The starting design is a helical minibinder of 94 residues, and its target is a CULT domain-containing protein from a Gammaproteobacteria bacterium.

Target: MNAEPVASARQGAARTIRARPRQASDHPAPTGKFLPAHNDAFAAQADRYLRCRTCGYAITRDRDRILVCDSHEHRCTNPHGIEYRIGCFREAPGVMETGAETLEYTWFAGYRWRIALCGGCSEHLGWGFRGQSGDRFFGLTLARLTVAY

Starting design: GEEQRRRIRQVKGFIFRASELSGQFESPPSDEPAIRTAMLDLIAEVLREAELSEEDAEILRELREEAATSTDLLGDLIDFIEVLRGVLAAVRAA

Co-folded model of the target and the binder:
């Protein structure tokens, strides 16, 4: 799969069984240093929880938003052609990661991923990513999160 | 009491396992035949192991038949999870 910033995502149809179209526009792999993406001008908004849309479980906070490859949001397509709009977060304490880590078809070059489920109701919310240097972030499907005060 | 808490843990475990399958389907590489087999096996396990109303058991048998040849496996996984959430709600209300 090919992961790109929101401004440039659109990649890959089902083509080969290897399901690895060469990434048409290579961008640098994430650097492992993630700048904040939240709006500091409104500190109270930074403390807002993003919650599981299905069950309300607190997943992460606005202040945990980060830029990965210069964007907070990325459009990513899985092998079935389903497009996900994910947001990147430095921490997501409300998820439970499961399964083995793998580099196969990772949306972020050099980052292994694991499935991330809601800790309250097990809804699939996205993926945890971990780089070779141990740096990590979460890519969470924004349509499955909501903001509640 | 203790029996209710045991049933809650049991049904939560089934929800977790079904949700893992939906996450696997949404994640590369997605081995759809293996995920289908695991879903069918999990439904059969729920039918053997959980205390279900006759209505819920019939719904799960019908879902198992549908999922065996379905072209919308993700939709079937979502339906399965929703049935299990209904079972969990019933166990909690008891």
């Amino acid at each position: 799969m090919n992961a790109e910033p929101v401004a440039s995502a659109r990649q890959g149809a089902a083509r080969t069984i290897r399901a690895r179209p060469r990434q048409a526009s290579d961008h640098p792999a994430p650097t492992g240093k993630f700048l904040p993406a939240h709006n500091d001008a409104f500190a109270a908004q930074a403390d807002r929880y993003l919650r599981c849309r299905t069950c309300g479980y607190a997943i992460t906070r606005d202040r945990d938003r980060i830029l990965v490859c210069d964007s907070h949001e990325h459009r990513c397509t899985n092998p079935h052609g389903i497009e996900y709009r994910i947001g990147c977060f430095r921490e997501a304490p409300g998820v439970m990661e499961t399964g083995a880590e793998t580099l196969e078809y990772t949306w972020f070059a050099g980052y292994r991923w694991r499935i991330a489920l809601c800790g309250g109701c097990s809804e699939h919310l996205g993926w945890g990513f971990r780089g070779q240097s141990g740096d990590r972030f979460f890519g969470l499907t924004l349509a499955r999160l909501t903001v509640a005060y | 009491g203790e029996e209710q808490r045991r049933r809650i843990r049991q049904v939560k475990g089934f929800i977790f396992r079904a949700s893992e399958l939906s996450g696997q389907f949404e994640s590369p590489p997605s081995d759809e035949p293996a995920i289908r087999t695991a879903m069918l096996d999990l439904i059969a396990e729920v039918l053997r192991e959980a205390e279900l109303s006759e209505e819920d058991a019939e719904i799960l048998r019908e879902l198992r038949e549908e999922a065996a040849t379905s072209t919308d496996l993700l939709g079937d996984l979502i339906d399965f999870i929703e049935v299990l959430r209904g079972v969990l709600a019933a166990v909690r209300a008891a």

The binder sits on the target mainly through its first helix and the following loop. Along the helix, F16 rests on target M96 and L117, S19 and E20 hydrogen-bond to target S122 and T98, and E26 forms a salt bridge with target R144. Loop residues 27 to 30 meet target H80, Y105, W113 and W127, while R85 in helix 4 pairs with target E123. All structures here are predicted, and every effect comes from comparing modelled interfaces, with nothing measured.

## Variant 1: P29D/S30G

P29 lies against target E104 and Y105, and S30 hydrogen-bonds to target H80. Replacing both is predicted to destabilize the complex severely, leaving no reliable pose. Losing the serine's hydrogen bond or loosening two adjacent loop positions could be responsible, but this pair cannot separate the causes.

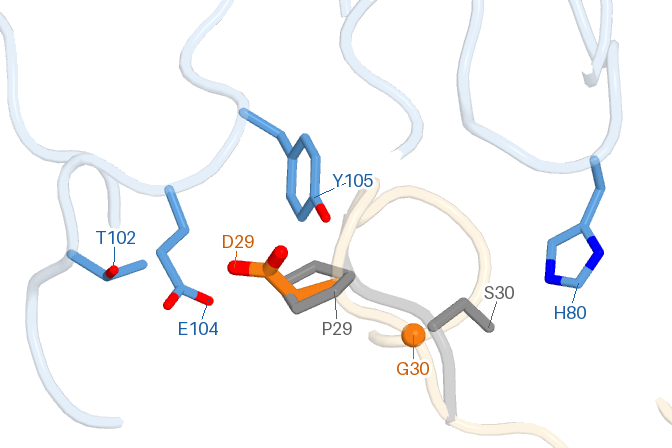
P29D/S30G overlaid on the earlier pose near target H80, E104 and Y105, with old side chains gray, new ones orange and target residues blue. In every panel, a dashed line is a polar contact in that particular model; the text goes by what most predictions agree on, which may be fewer bonds.

## Variant 2: S19Y

S19, in helix 1, touches target S122 and hydrogen-bonds to its backbone. With tyrosine, the modelled interface deteriorates sharply, and the binder cannot be placed with confidence. A spot that lets serine reach the target's backbone probably has no room for an aromatic ring.

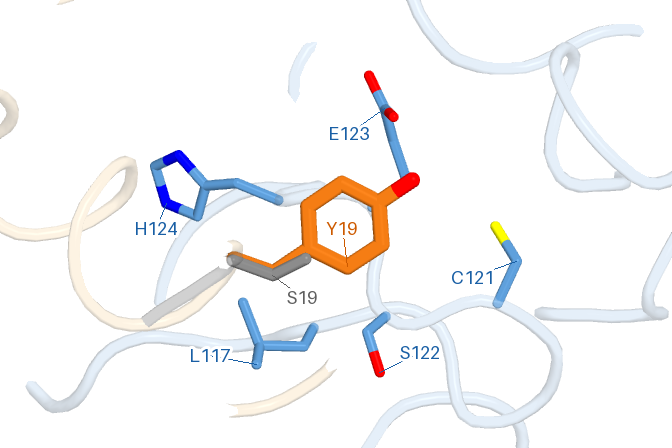
S19Y overlaid on the earlier pose beside target L117, S122 and H124.

## Variant 3: G13S/L74I

G13 in helix 1 has no lasting target contact, and L74 in helix 4 only grazes target I82. This variant outperforms the start in silico and is carried forward. Neither new residue holds a contact, although S30 gains one with target P79 and E26 loses its backbone hydrogen bond to target N78. Serine may steady the helix better than glycine, but the contacts don't explain the gain.

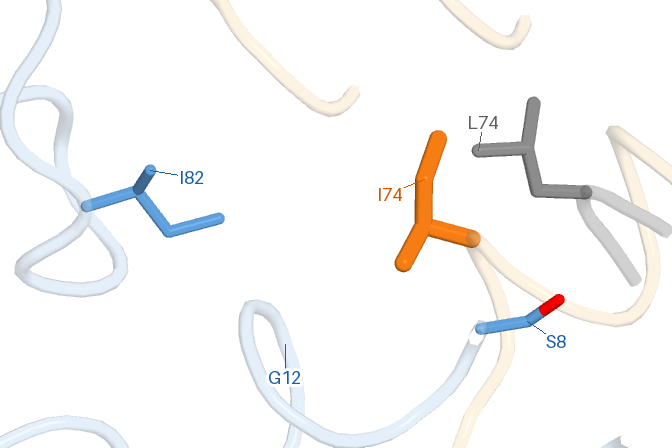
L74I with target S8, G12 and I82.

## Variant 4: F25L/L63I

F25 rests on target H80 and makes a backbone hydrogen bond to it, while L63 in helix 3 has no stable contact. The predicted effect is strongly negative. L25 scarcely reaches the histidine, and the pose shifts, costing the contacts of F16 with target T98 and S30 with target P79 while adding others. A flat ring may suit H80 better than leucine does, though L63I could also disturb the binder's fold.

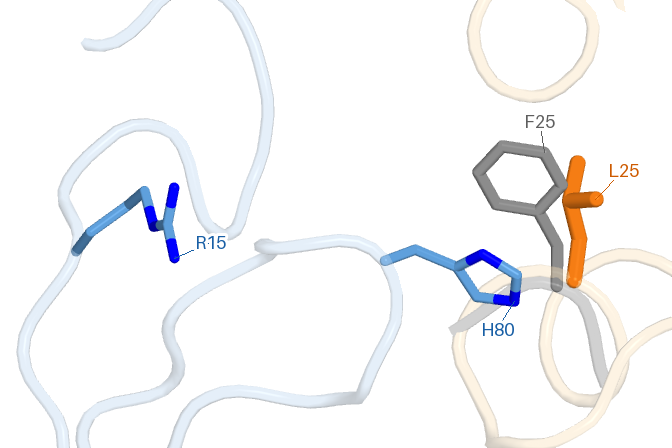
F25L near target R15 and H80.

## Variant 5: T71D

T71 sits in a binder loop without any persistent target contact. Aspartate here is predicted to diminish binding drastically, and no dependable pose emerges. Interface contacts offer no explanation; the new charge may upset the binder's own structure.

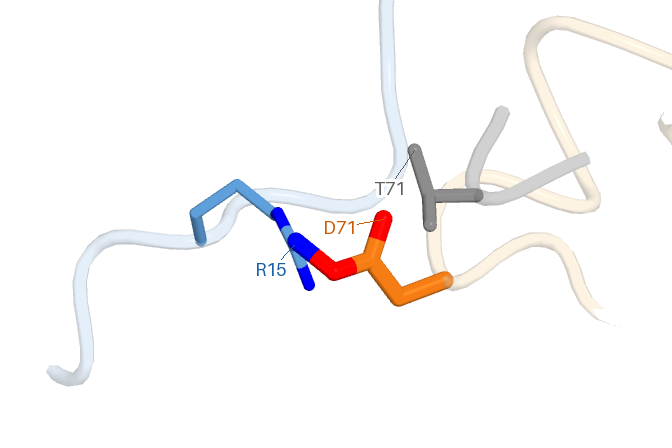
T71D with target R15.

## Variant 6: K12R

K12, in helix 1, has no regular partner on the target. The arginine variant underperforms in silico and is dropped. R12 merely brushes target G119 and G120, which leaves the decline unexplained.

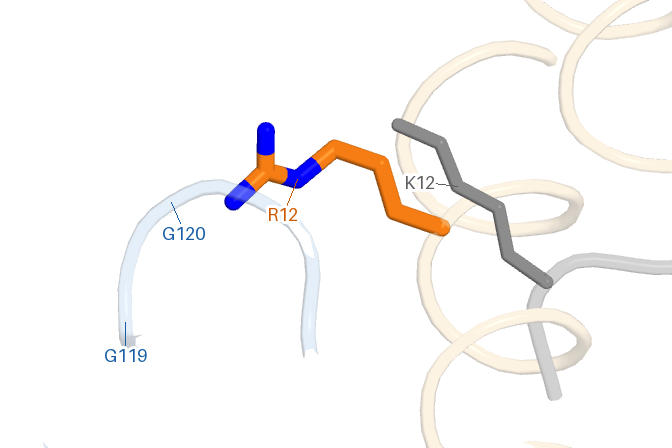
K12R beside target G119 and G120.

## Variant 7: K12R/S22Q

The same replacement of the uncontacted K12 now comes with a change at S22, which lightly touches target H124. The modelled interface improves, making this the best design so far. R12 now hydrogen-bonds to the backbone of target G120, and Q22 skims target E123, H124 and R144, though F16 loses target T98. Since K12R alone was unfavorable, glutamine makes the difference in this background, perhaps by settling the helix where arginine can engage.

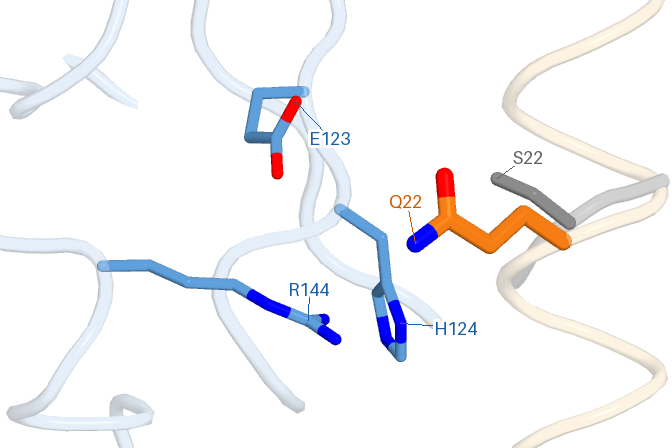
S22Q beside target E123, H124 and R144.

## Variant 8: G23T/I74M

G23 in helix 1 just reaches target I115 and H124, and I74 makes no sustained contact. Together these replacements are predicted to destabilize the complex greatly, and the pose becomes uncertain. Branched threonine may crowd a close approach to the target, but methionine's part is unresolved.

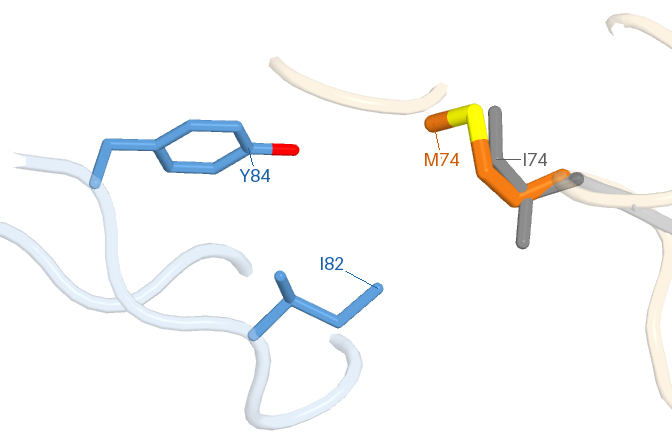
I74M overlaid on the earlier pose near target I82 and Y84.

## Variant 9: E20L/E26K

E20 hydrogen-bonds to target T98. E26 hydrogen-bonds to target Y84 and H124 and pairs with target R144. The variant underperforms badly in silico. L20 only grazes target T98 and I115. K26 keeps the bond to H124 and adds a backbone bond to target N78, but loses the Y84 hydrogen bond and the salt bridge. Putting a positive charge near R144 is a likely cause, possibly compounded by the lost bond to T98.

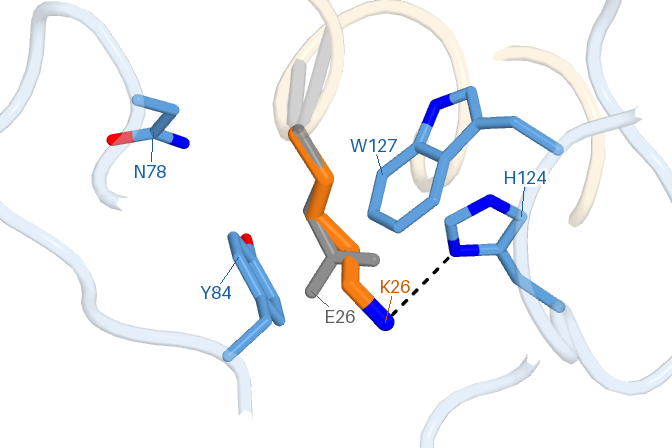
E26K with target N78, Y84, H124 and W127, the old binder overlaid on the new pose.

## Variant 10: P29G

In the best design so far, loop residue P29 leans on target Y105. Glycine is predicted to boost binding substantially and is kept. G29 itself makes only glancing contacts with target P79, E104, Y105 and W113. Elsewhere, however, F16 regains target T98, S19 meets target L117, and the F25 backbone hydrogen-bonds to target N78. Removing proline's rigid ring probably lets the loop and helix seat better.

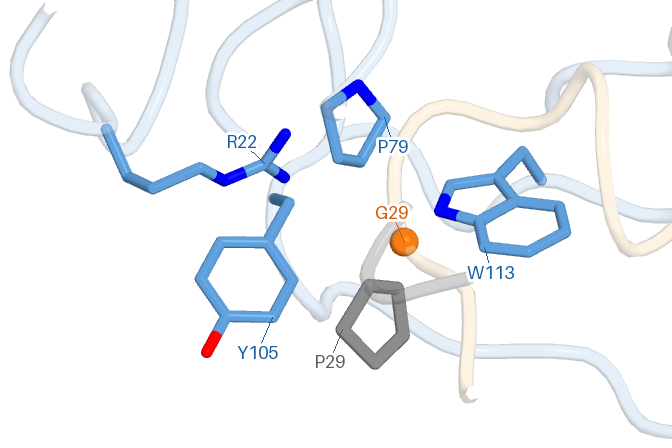
P29G among target R22, P79, Y105 and W113.

## Variant 11: S27T/E32L

S27 nestles against target W113 and W127, hydrogen-bonding to the latter, and E32 in helix 2 contacts target H80. The predicted effect is heavily negative, with no trustworthy pose. Threonine keeps a hydroxyl, but its extra methyl may not fit by the tryptophans. Leucine also removes a polar neighbor of H80, so either replacement could be at fault.

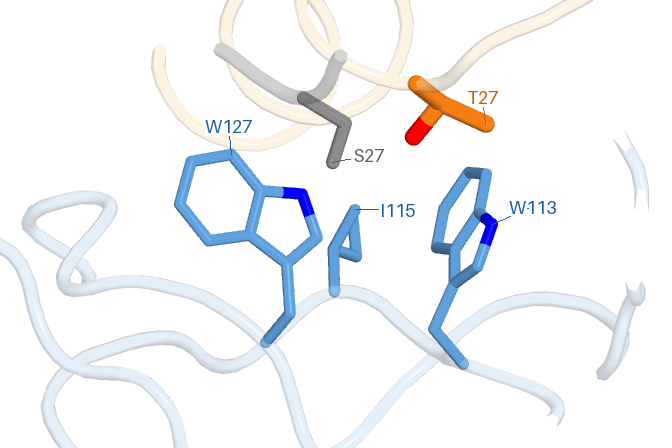
S27T beside target W113, I115 and W127.

## Variant 12: G23A/I74L

G23 is in faint contact with target I115, H124 and W127, as is I74 with target I82. The modelled interface is essentially unchanged in quality, so neither replacement is kept. A23 packs against target I115 and H124, E26 gains a hydrogen bond to target Y84, and L74 still just grazes I82. Offsetting this, perhaps, S19 loses target L117 and Q24 loses I115.

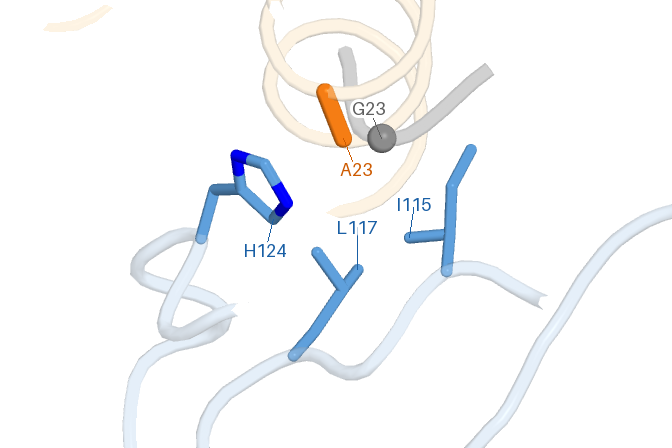
G23A, from the paired variant, near target I115, L117 and H124.

## Variant 13: G23A

Here alanine alone replaces the lightly touching G23. It performs on par with the best design so far in silico and is not adopted. The same contacts appear at A23 and disappear at S19 and Q24, suggesting that a methyl fits but nudges its neighbors off the target.

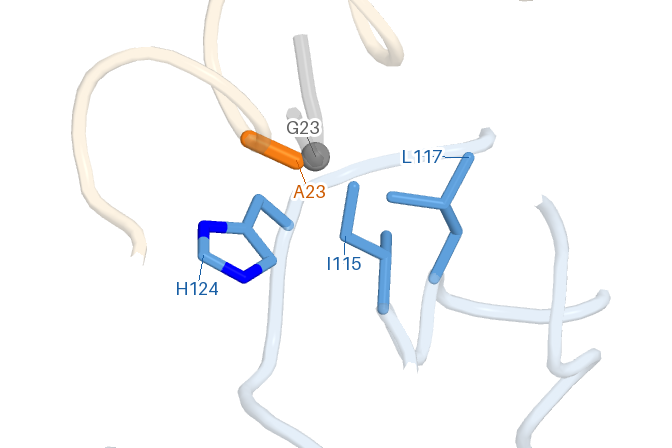
G23A alone, near target I115, L117 and H124.

## Variant 14: R5E

R5 lies early in helix 1, without a stable target contact. The predicted effect is neutral, and arginine stays. E5 finds no partner either, so charge at this distance from the interface seems to matter little.

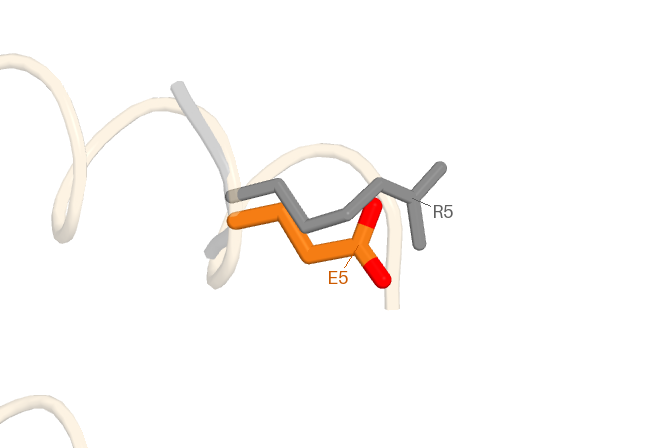
R5E, with no target residue close enough to draw.

## Variant 15: E20N/Q24K

E20 hydrogen-bonds to target T98, and Q24 lies on target I115. Predicted binding hardly moves, and the pair is not retained. N20 loses the hydrogen bond and S19 loses target L117, while K24 still covers I115, plausibly with its aliphatic stem. The T98 bond thus looks dispensable, which points toward E26K in variant 9, although leucine at 20 was never tested alone.

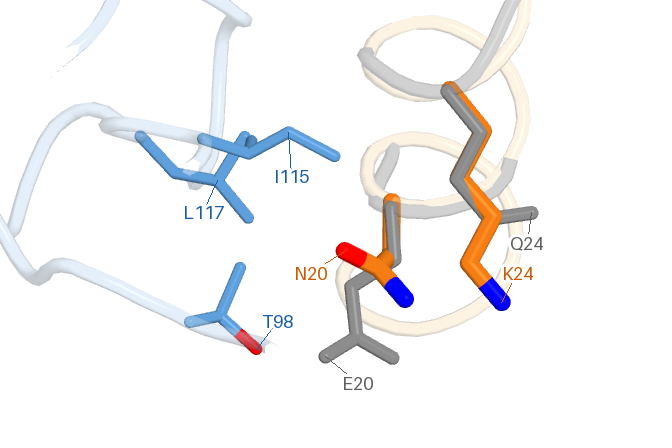
E20N/Q24K with target T98, I115 and L117.

## Variant 16: Q10A/G29D

Q10 in helix 1 has no lasting contact, and G29 skims target P79, E104, Y105 and W113. The modelled interface neither improves nor deteriorates appreciably, so the best design so far stands. A10 also lacks contacts. D29 packs against target Y105 and W113, while S19 loses target L117 and E32 loses target H80. Tolerance of aspartate suggests that shedding proline was what helped in variant 10, and casts suspicion on S30G in variant 1, though the backgrounds differ.

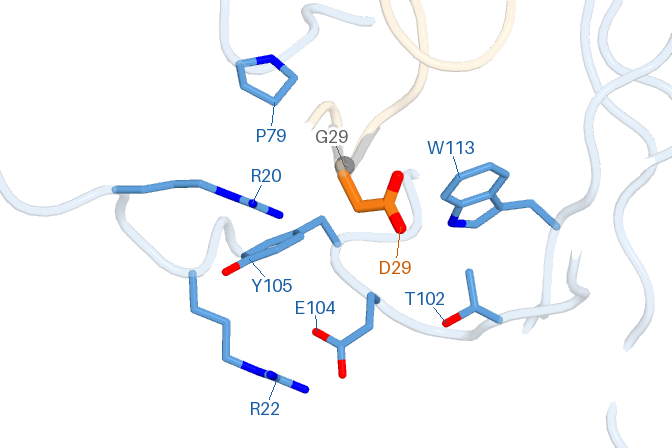
G29D among target residues including P79, E104, Y105 and W113.

## The best design overall

Variant 10 carries K12R/G13S/S22Q/P29G/L74I. It far outperforms the start in silico, and its interface is predicted with confidence.

Final design: GEEQRRRIRQVRSFIFRASELQGQFESPGSDEPAIRTAMLDLIAEVLREAELSEEDAEILRELREEAATSTDLIGDLIDFIEVLRGVLAAVRAA

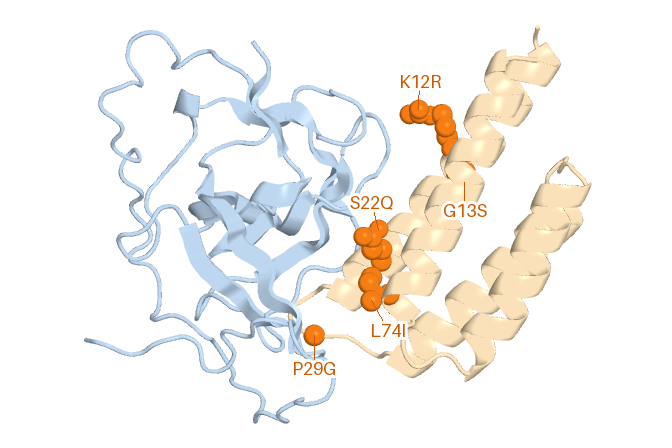
The final complex, with the target pale blue, the binder pale orange and side chains that differ from the start as orange spheres.

The predictions favor a helix that lies close against the target's strands, followed by a loop without proline at 29. Binder F16 covers target M96, T98 and L117, and P28 sits among target Y105, W107, W113 and W127, so these appear to be places for nonpolar side chains, though neither was varied. Small residues suit the close approaches: serine at 19 for the backbone of target S122, glycine or alanine at 23, and serine at 27 for target W127.

Around target H80, the models favor keeping aromatic F25 and polar S30 and E32. Charges should complement the target, with E26 facing target R144 and R85 facing target E123. R12 bonds to target G120 but is favored only alongside Q22. Positions 5, 10, 20 and 24 seem more forgiving.

The clearest replacements to avoid are tyrosine at 19 and aspartate at 71, each strongly unfavorable on its own. Threonine at 23 or 27, leucine at 25 or 32, lysine at 26 and glycine at 30 are also suspect, though each was tested only in a pair.